Swaps in a minibinder against a halobacterial zinc finger protein

The target is the small CPxCG-related zinc finger protein from Halobacteria.

Target sequence: MTLRRPHDCVRCEKTIDPGEEFGAVDVLDPAGELRVLLCVDCAEALRTFLGGTDNGGADGATETPE

Starting binder: MKKKAIFIVVKLKPELDEDGTIISFEPIVGVTNDEEEAKKKKEEFKKEVEEEGKELEEKLPEAVKEKIKEALKAIADFLGVPVEFKN

All structures and binding effects here are computed, not measured.

The first candidate swaps binder residues L12→Y, V31→R and L79→E, and against the starting design it loses heavily on predicted affinity. Binder L12 had lain against target V27 and D29, V31 against target R47, and L79 against target V36, L38 and L46. A charge among those hydrophobic side chains is plausibly costly, but the model cannot place this variant reliably, so the cause stays open. The start remains the running best.

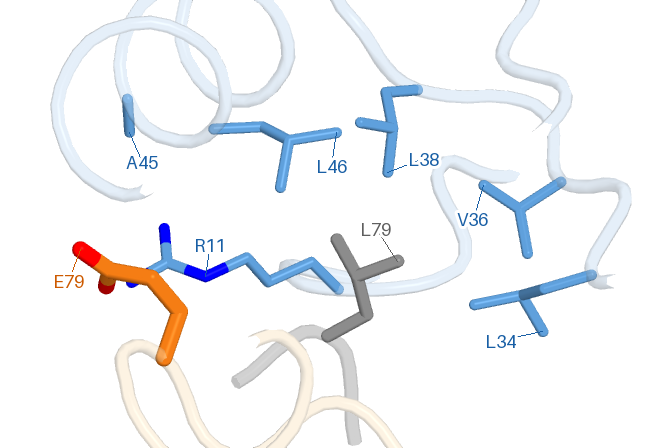
L79→E laid onto the earlier pose near target V36, L38 and L46, with the old side chain gray, the new one orange and target residues blue. Throughout, dashed lines are the polar contacts of just the one model drawn; the discussion ignores those that don't recur across predictions.

According to the prediction, I8→A, L12→Y, E35→F and K46→T make the binder worse at holding the target. On the binder's first strand, A8 keeps its backbone hydrogen bonds to target A24 and D26 but is too short to reach target A43 and R47. Further along, Y12 gives up the backbone bond to target L28. Either loss could matter, and the swaps are dropped.

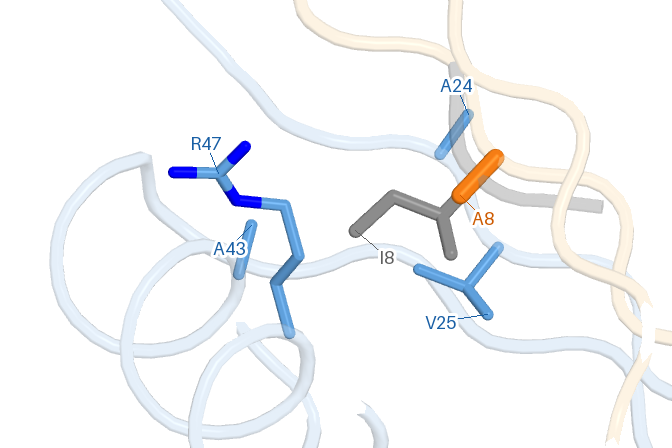
I8→A with target A24, V25, A43 and R47.

Following E26→K, K42→P and F78→N, predicted affinity falls far below the running best. No dependable pose emerges, leaving only the old contacts as evidence. Binder K42 formed salt bridges with target D26 and E33; proline removes that charge and may disrupt the first helix. Binder F78 covered target R11, A45, L46 and F49, a patch that small, polar asparagine suits poorly.

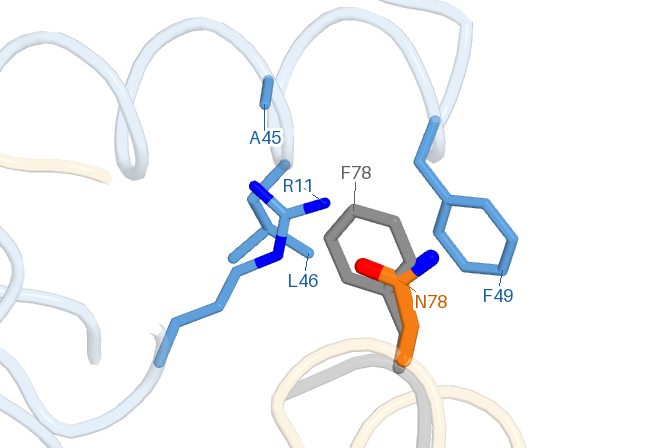
F78→N with target R11, A45, L46 and F49.

With F7→R, K11→L, E26→N and I68→Q on the binder, computed binding is down against the running best. R7 keeps target A24 but loses the contact its ring made with target M1, while Q68 keeps target P30 but loses D29. Binder K4 also loses its backbone bond to target F22, which suggests looser strand pairing.

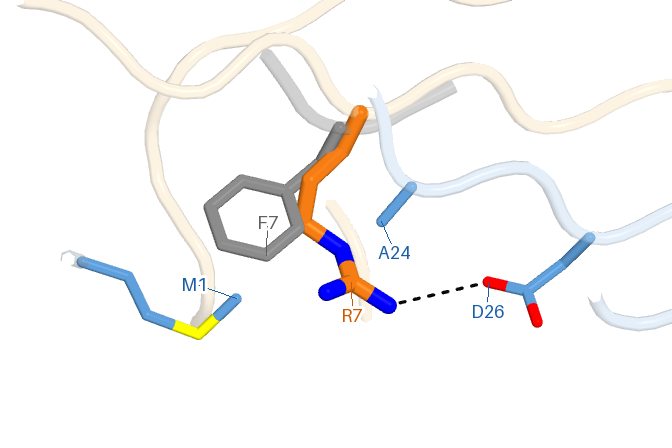
F7→R with target M1, A24 and D26.

Under L12→M, I68→G and A74→T, interaction with the target is predicted to be favoured. Flexible M12 preserves leucine's contacts, including the backbone bond to target L28, and T74 on the second helix reaches target F49 better than alanine did. G68 gives up its hold on target D29 and P30, but binder F25 and V64 now meet P30, perhaps because removing bulk lets that loop settle differently. All three swaps enter the running best.

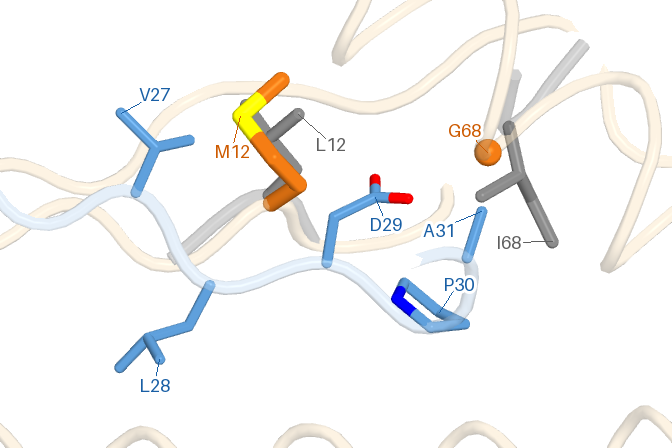
L12→M and I68→G with target V27, L28, D29, P30 and A31.

Carrying I6→Y, V9→I, M12→F and F45→I, the binder is expected to bind worse than the running best. The pose shifts: binder Y6 pairs with target A24 and D26 instead of F22 and A24, and F12 touches target P30 rather than bonding to L28. Y6 gains a hydrogen bond to target E44, but this apparently cannot offset the slipped strand register.

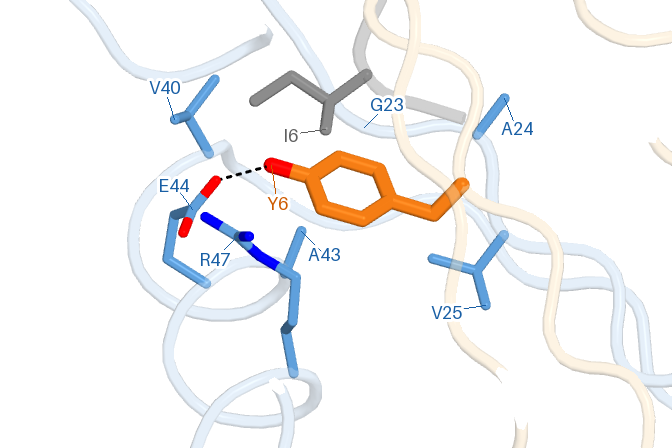
I6→Y near target A24, V25, A43 and E44, with the old binder laid onto the new pose.

Against the running best, the E26→K, K39→E, K73→E and T74→P candidate roughly ties on predicted affinity. The charge reversals lie away from the target, and P74 merely grazes target F49, suggesting that this contact is dispensable. The running best is unchanged.

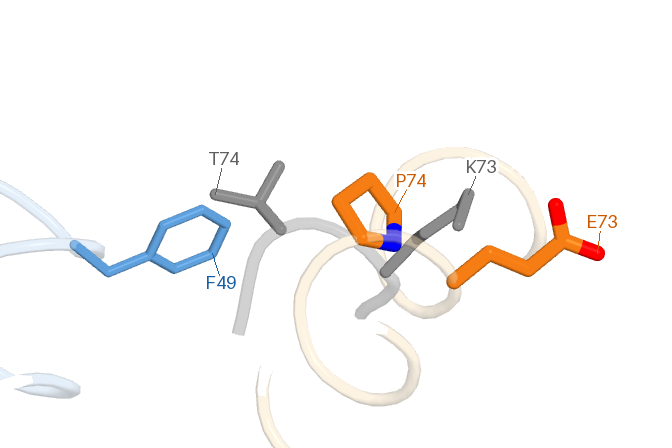
T74→P and K73→E with target F49.

In the model, K11→Y, L79→A and P82→A leave the binder worse at holding the target. Binder positions 11 and 82 were marginal contacts already. The clearest change is at 79, where alanine withdraws from target V36, L38 and L46, probably leaving that hydrophobic patch underfilled.

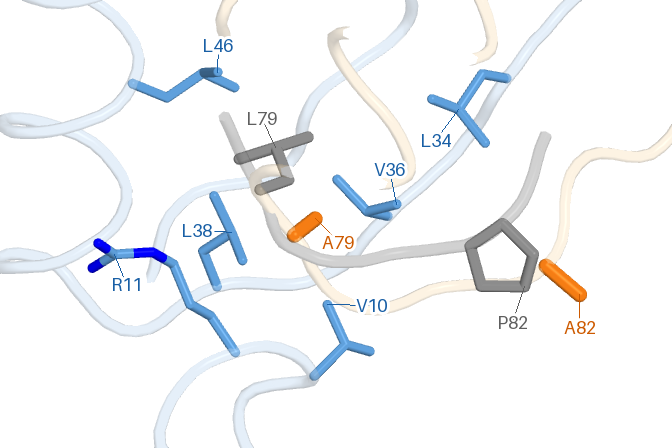
L79→A and P82→A with target L34, V36, L38 and L46.

After M1→S, K4→E, K46→E and L60→Q, predicted affinity rises above the running best. The contacts do not explain why. Binder E4 loses the backbone bond to target F22, E46 gains target L28 but sits near the like-charged target E33, and positions 1 and 60 stay off the interface. The whole set is carried forward.

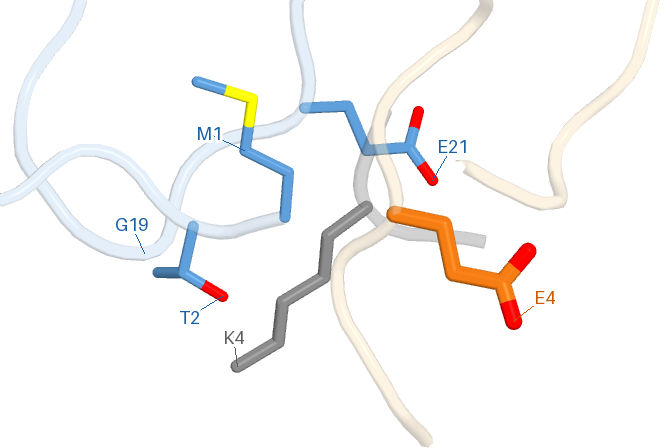
K4→E with target M1, T2, G19 and E21.

With S1→M, E4→K, M12→F and V49→A, modelled binding drops below the running best. Binder K4 recovers its bond to target F22, but F12 loses the one to target L28. On the first helix, A49 no longer reaches target L28, D29 and P30, so a weaker grip on this stretch is a likely cause.

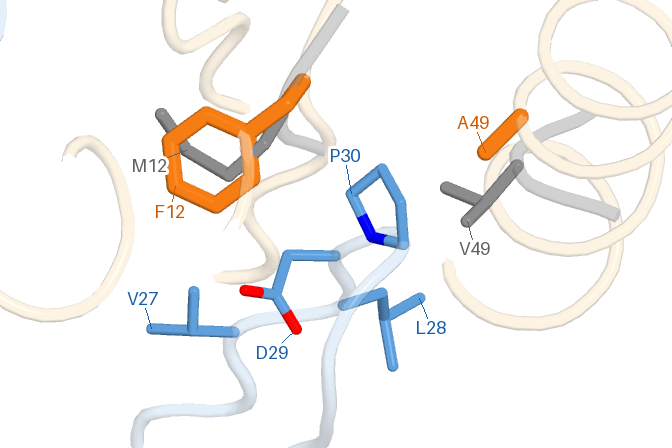
M12→F and V49→A with target V27, L28, D29 and P30.

Under A5→M, I6→V and V81→A, the computed interaction is disfavoured. Binder M5 adds target M1, and V6 keeps its backbone bonds. The visible loss is in a binder loop, where the smaller A81 retreats from target V10, though this may not explain the whole result.

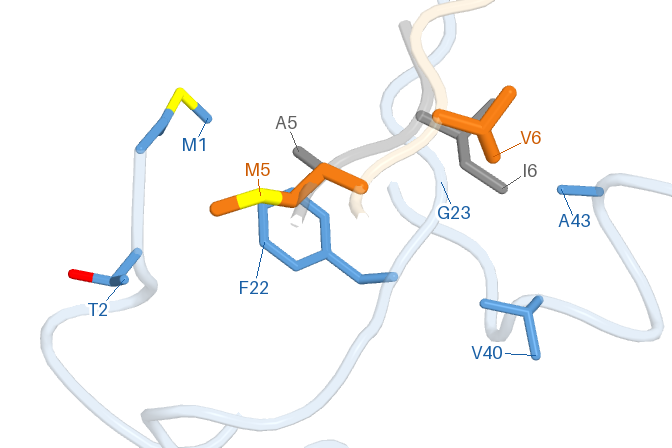
I6→V and A5→M with target M1, F22, G23 and V40.

Carrying K3→Y, K69→Y, L72→Y and V81→M, the binder is predicted to bind worse than the running best. On the second helix, Y72 trades target V27, D29 and G32 for L34, and Y69 loses target A31. The rings may be too bulky beside this target loop, and the added reach of binder M81 to target L34 and V36 does not rescue the candidate.

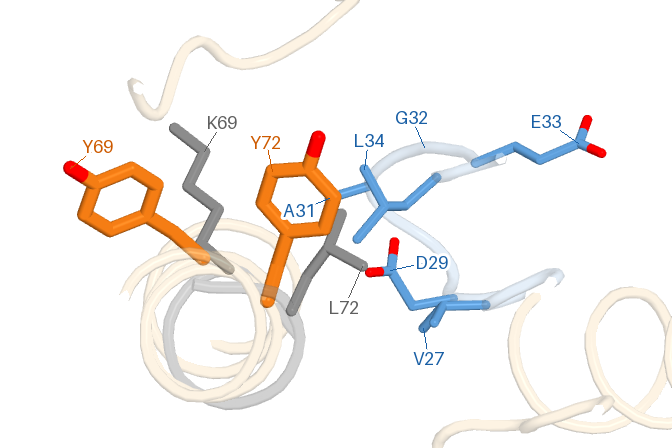
L72→Y and K69→Y with target V27, D29, A31, G32 and L34.

The K2→S, K73→Q and P82→E candidate wins on predicted affinity against the running best. None of the new side chains holds the target, but binder K86 now rests against target A31 and G32. Any benefit is probably indirect, perhaps through a more flexible tail once the proline is gone. These swaps join the running best.

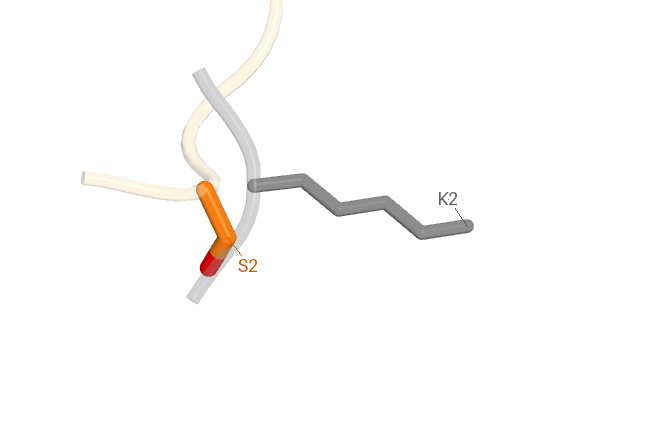
K2→S, with no target residue close enough to draw.

By the prediction, K11→E, V29→P, K41→D and K86→R make the binder worse at holding the target. Binder R86 adds hydrogen bonds to the backbone of target D29 and P30, yet binder M12 loses target V27, and V49 loses target L28 and P30. Binder P29 still meets target L50, although proline may strain the second strand.

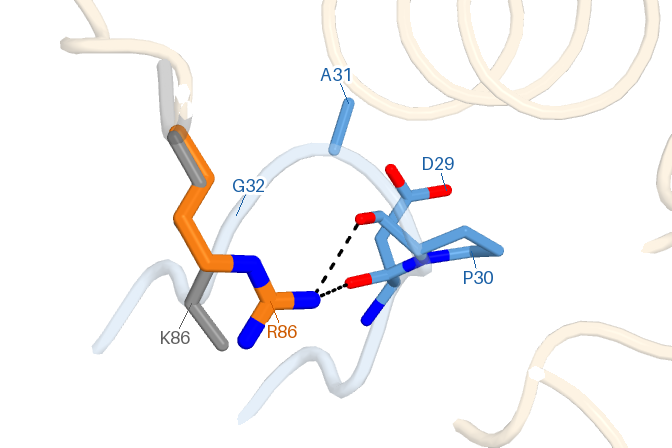
K86→R with target D29, P30, A31 and G32.

Following E4→K, I22→L, I23→V and G53→A, expected affinity increases over the running best. Binder K4 regains the backbone bond to target F22, touches target T2 and hydrogen-bonds to the backbone of target G19. A53 adds a methyl against target P30 and should steady the first helix, while positions 22 and 23 stay clear of the target. All are kept. Since lysine at 4 has appeared in both a gain and a loss, it cannot take sole credit.

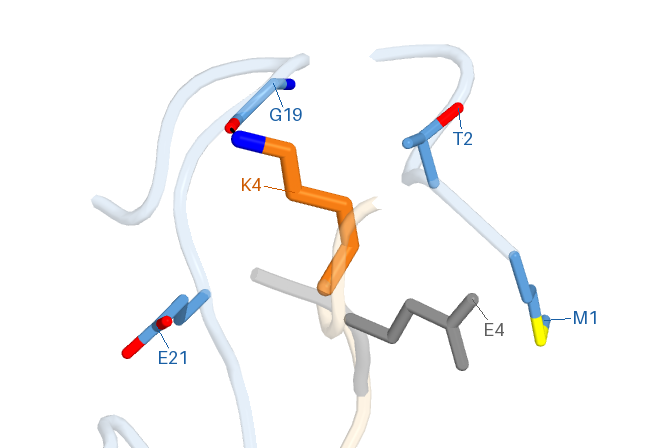
E4→K with target M1, T2, G19 and E21.

With V31→N, L79→Q and F85→R, predicted binding is far down on the running best. Binder N31 still meets target R47, and Q79 meets target L38 and L46, but a polar amide probably pays to be buried among leucines. The tail also lets go: R85 leaves target A31, and binder K86 loses its backbone bond there.

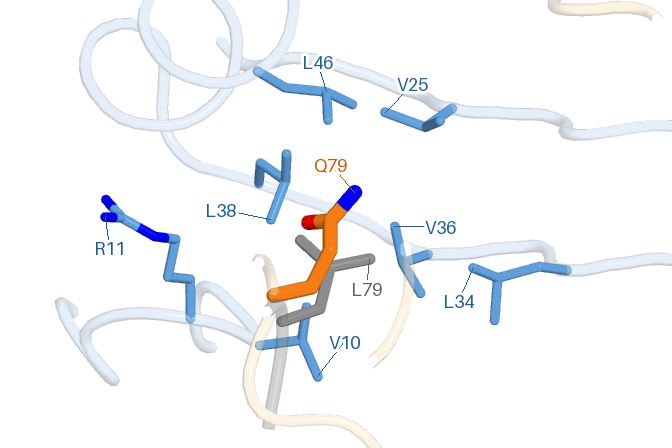
L79→Q with target V36, L38 and L46.

Under A5→W, I8→V, M12→F and A53→I, the modelled interaction is strongly disfavoured. Binder W5 adds target M1, but V8, like alanine before it, falls short of target A43 and R47. F12 again lacks the bond to target L28, and the larger I53 only brushes target P30.

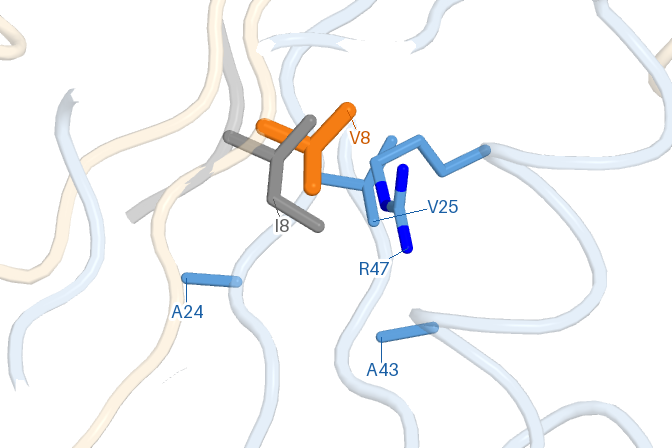
I8→V with target A24, V25, A43 and R47.

Carrying K4→I, A5→I, I6→F and E26→S, the binder is expected to bind far worse than the running best. Binder I4 loses the hydrogen bonds to target G19 and F22, while F6 keeps its pairing and adds target V40. Glutamate at 4 also lacked those bonds in an improved candidate, so the contacts do not fully explain so large a drop.

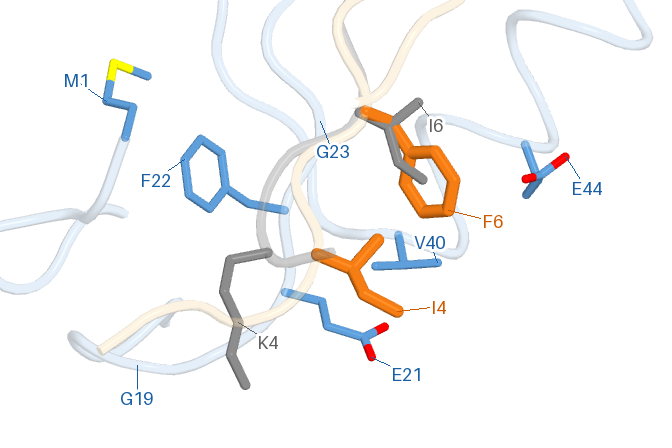
I6→F and K4→I with target G19, E21, F22 and V40.

Against the running best, the K4→G, I8→L, L72→A and F85→V candidate loses heavily on predicted affinity. Binder L8 keeps isoleucine's contacts and adds target L46, but the smaller side chains shed theirs. G4 loses target T2 and G19, A72 nearly abandons target V27, D29, G32 and L34, and V85 leaves target A31. Lost packing seems the likeliest cause.

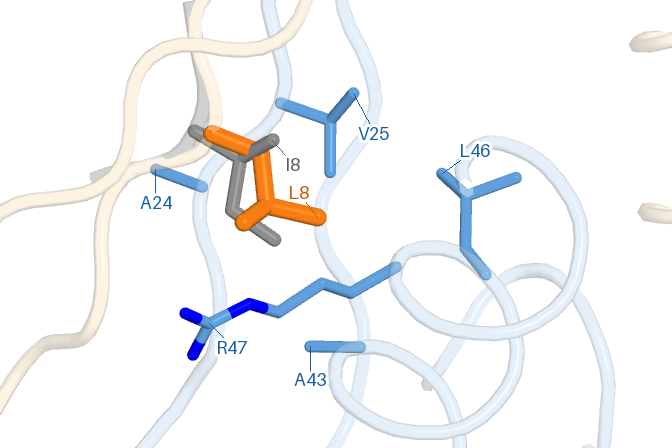
I8→L with target A24, V25, A43, L46 and R47.

The best design overall is the one completed by E4→K, I22→L, I23→V and G53→A. It also carries M1→S, K2→S, L12→M, K46→E, L60→Q, I68→G, K73→Q, A74→T and P82→E. Its interface is confidently modelled, and its predicted binding is far better than the start's.

Final binder: SSKKAIFIVVKMKPELDEDGTLVSFEPIVGVTNDEEEAKKKKEEFEKEVEEEAKELEEKQPEAVKEKGKEALQTIADFLGVEVEFKN

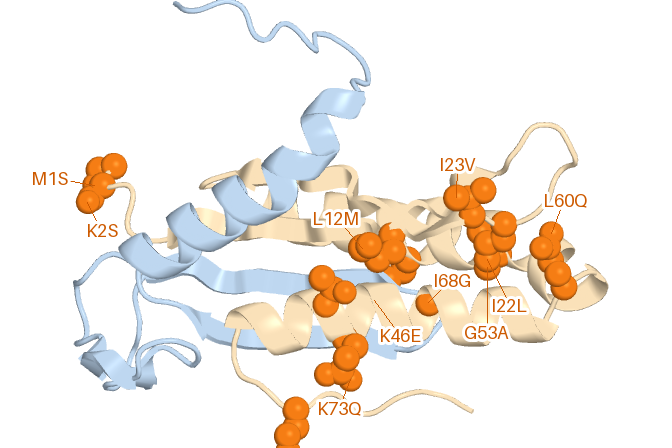
The whole final complex, with the target pale blue, the binder pale orange and side chains that differ from the start as orange spheres.

The predictions favour a binder whose first strand pairs in register with target F22 to L28, through binder positions 4, 6, 8, 10 and 12. They favour isoleucine at 8, long enough to reach target A43 and R47, and methionine or leucine at 12, where every modelled aromatic loses the bond to target L28. Around the target's D29 to G32 loop, they favour compact hydrophobic side chains at binder 49, 53 and 72, room at 68, and phenylalanine at 85. Binder F78 and L79 cover the hydrophobic patch around target L38, L46 and F49, while binder K42 complements target D26 and E33.

The swaps to avoid are small or polar residues at 79, shorter ones at 8, 49 or 72, rings at 6, 12 or 72, and probably prolines at 29 or 42. Every swap was tested alongside others, so these preferences are inferences, best supported at 8, 12 and 79.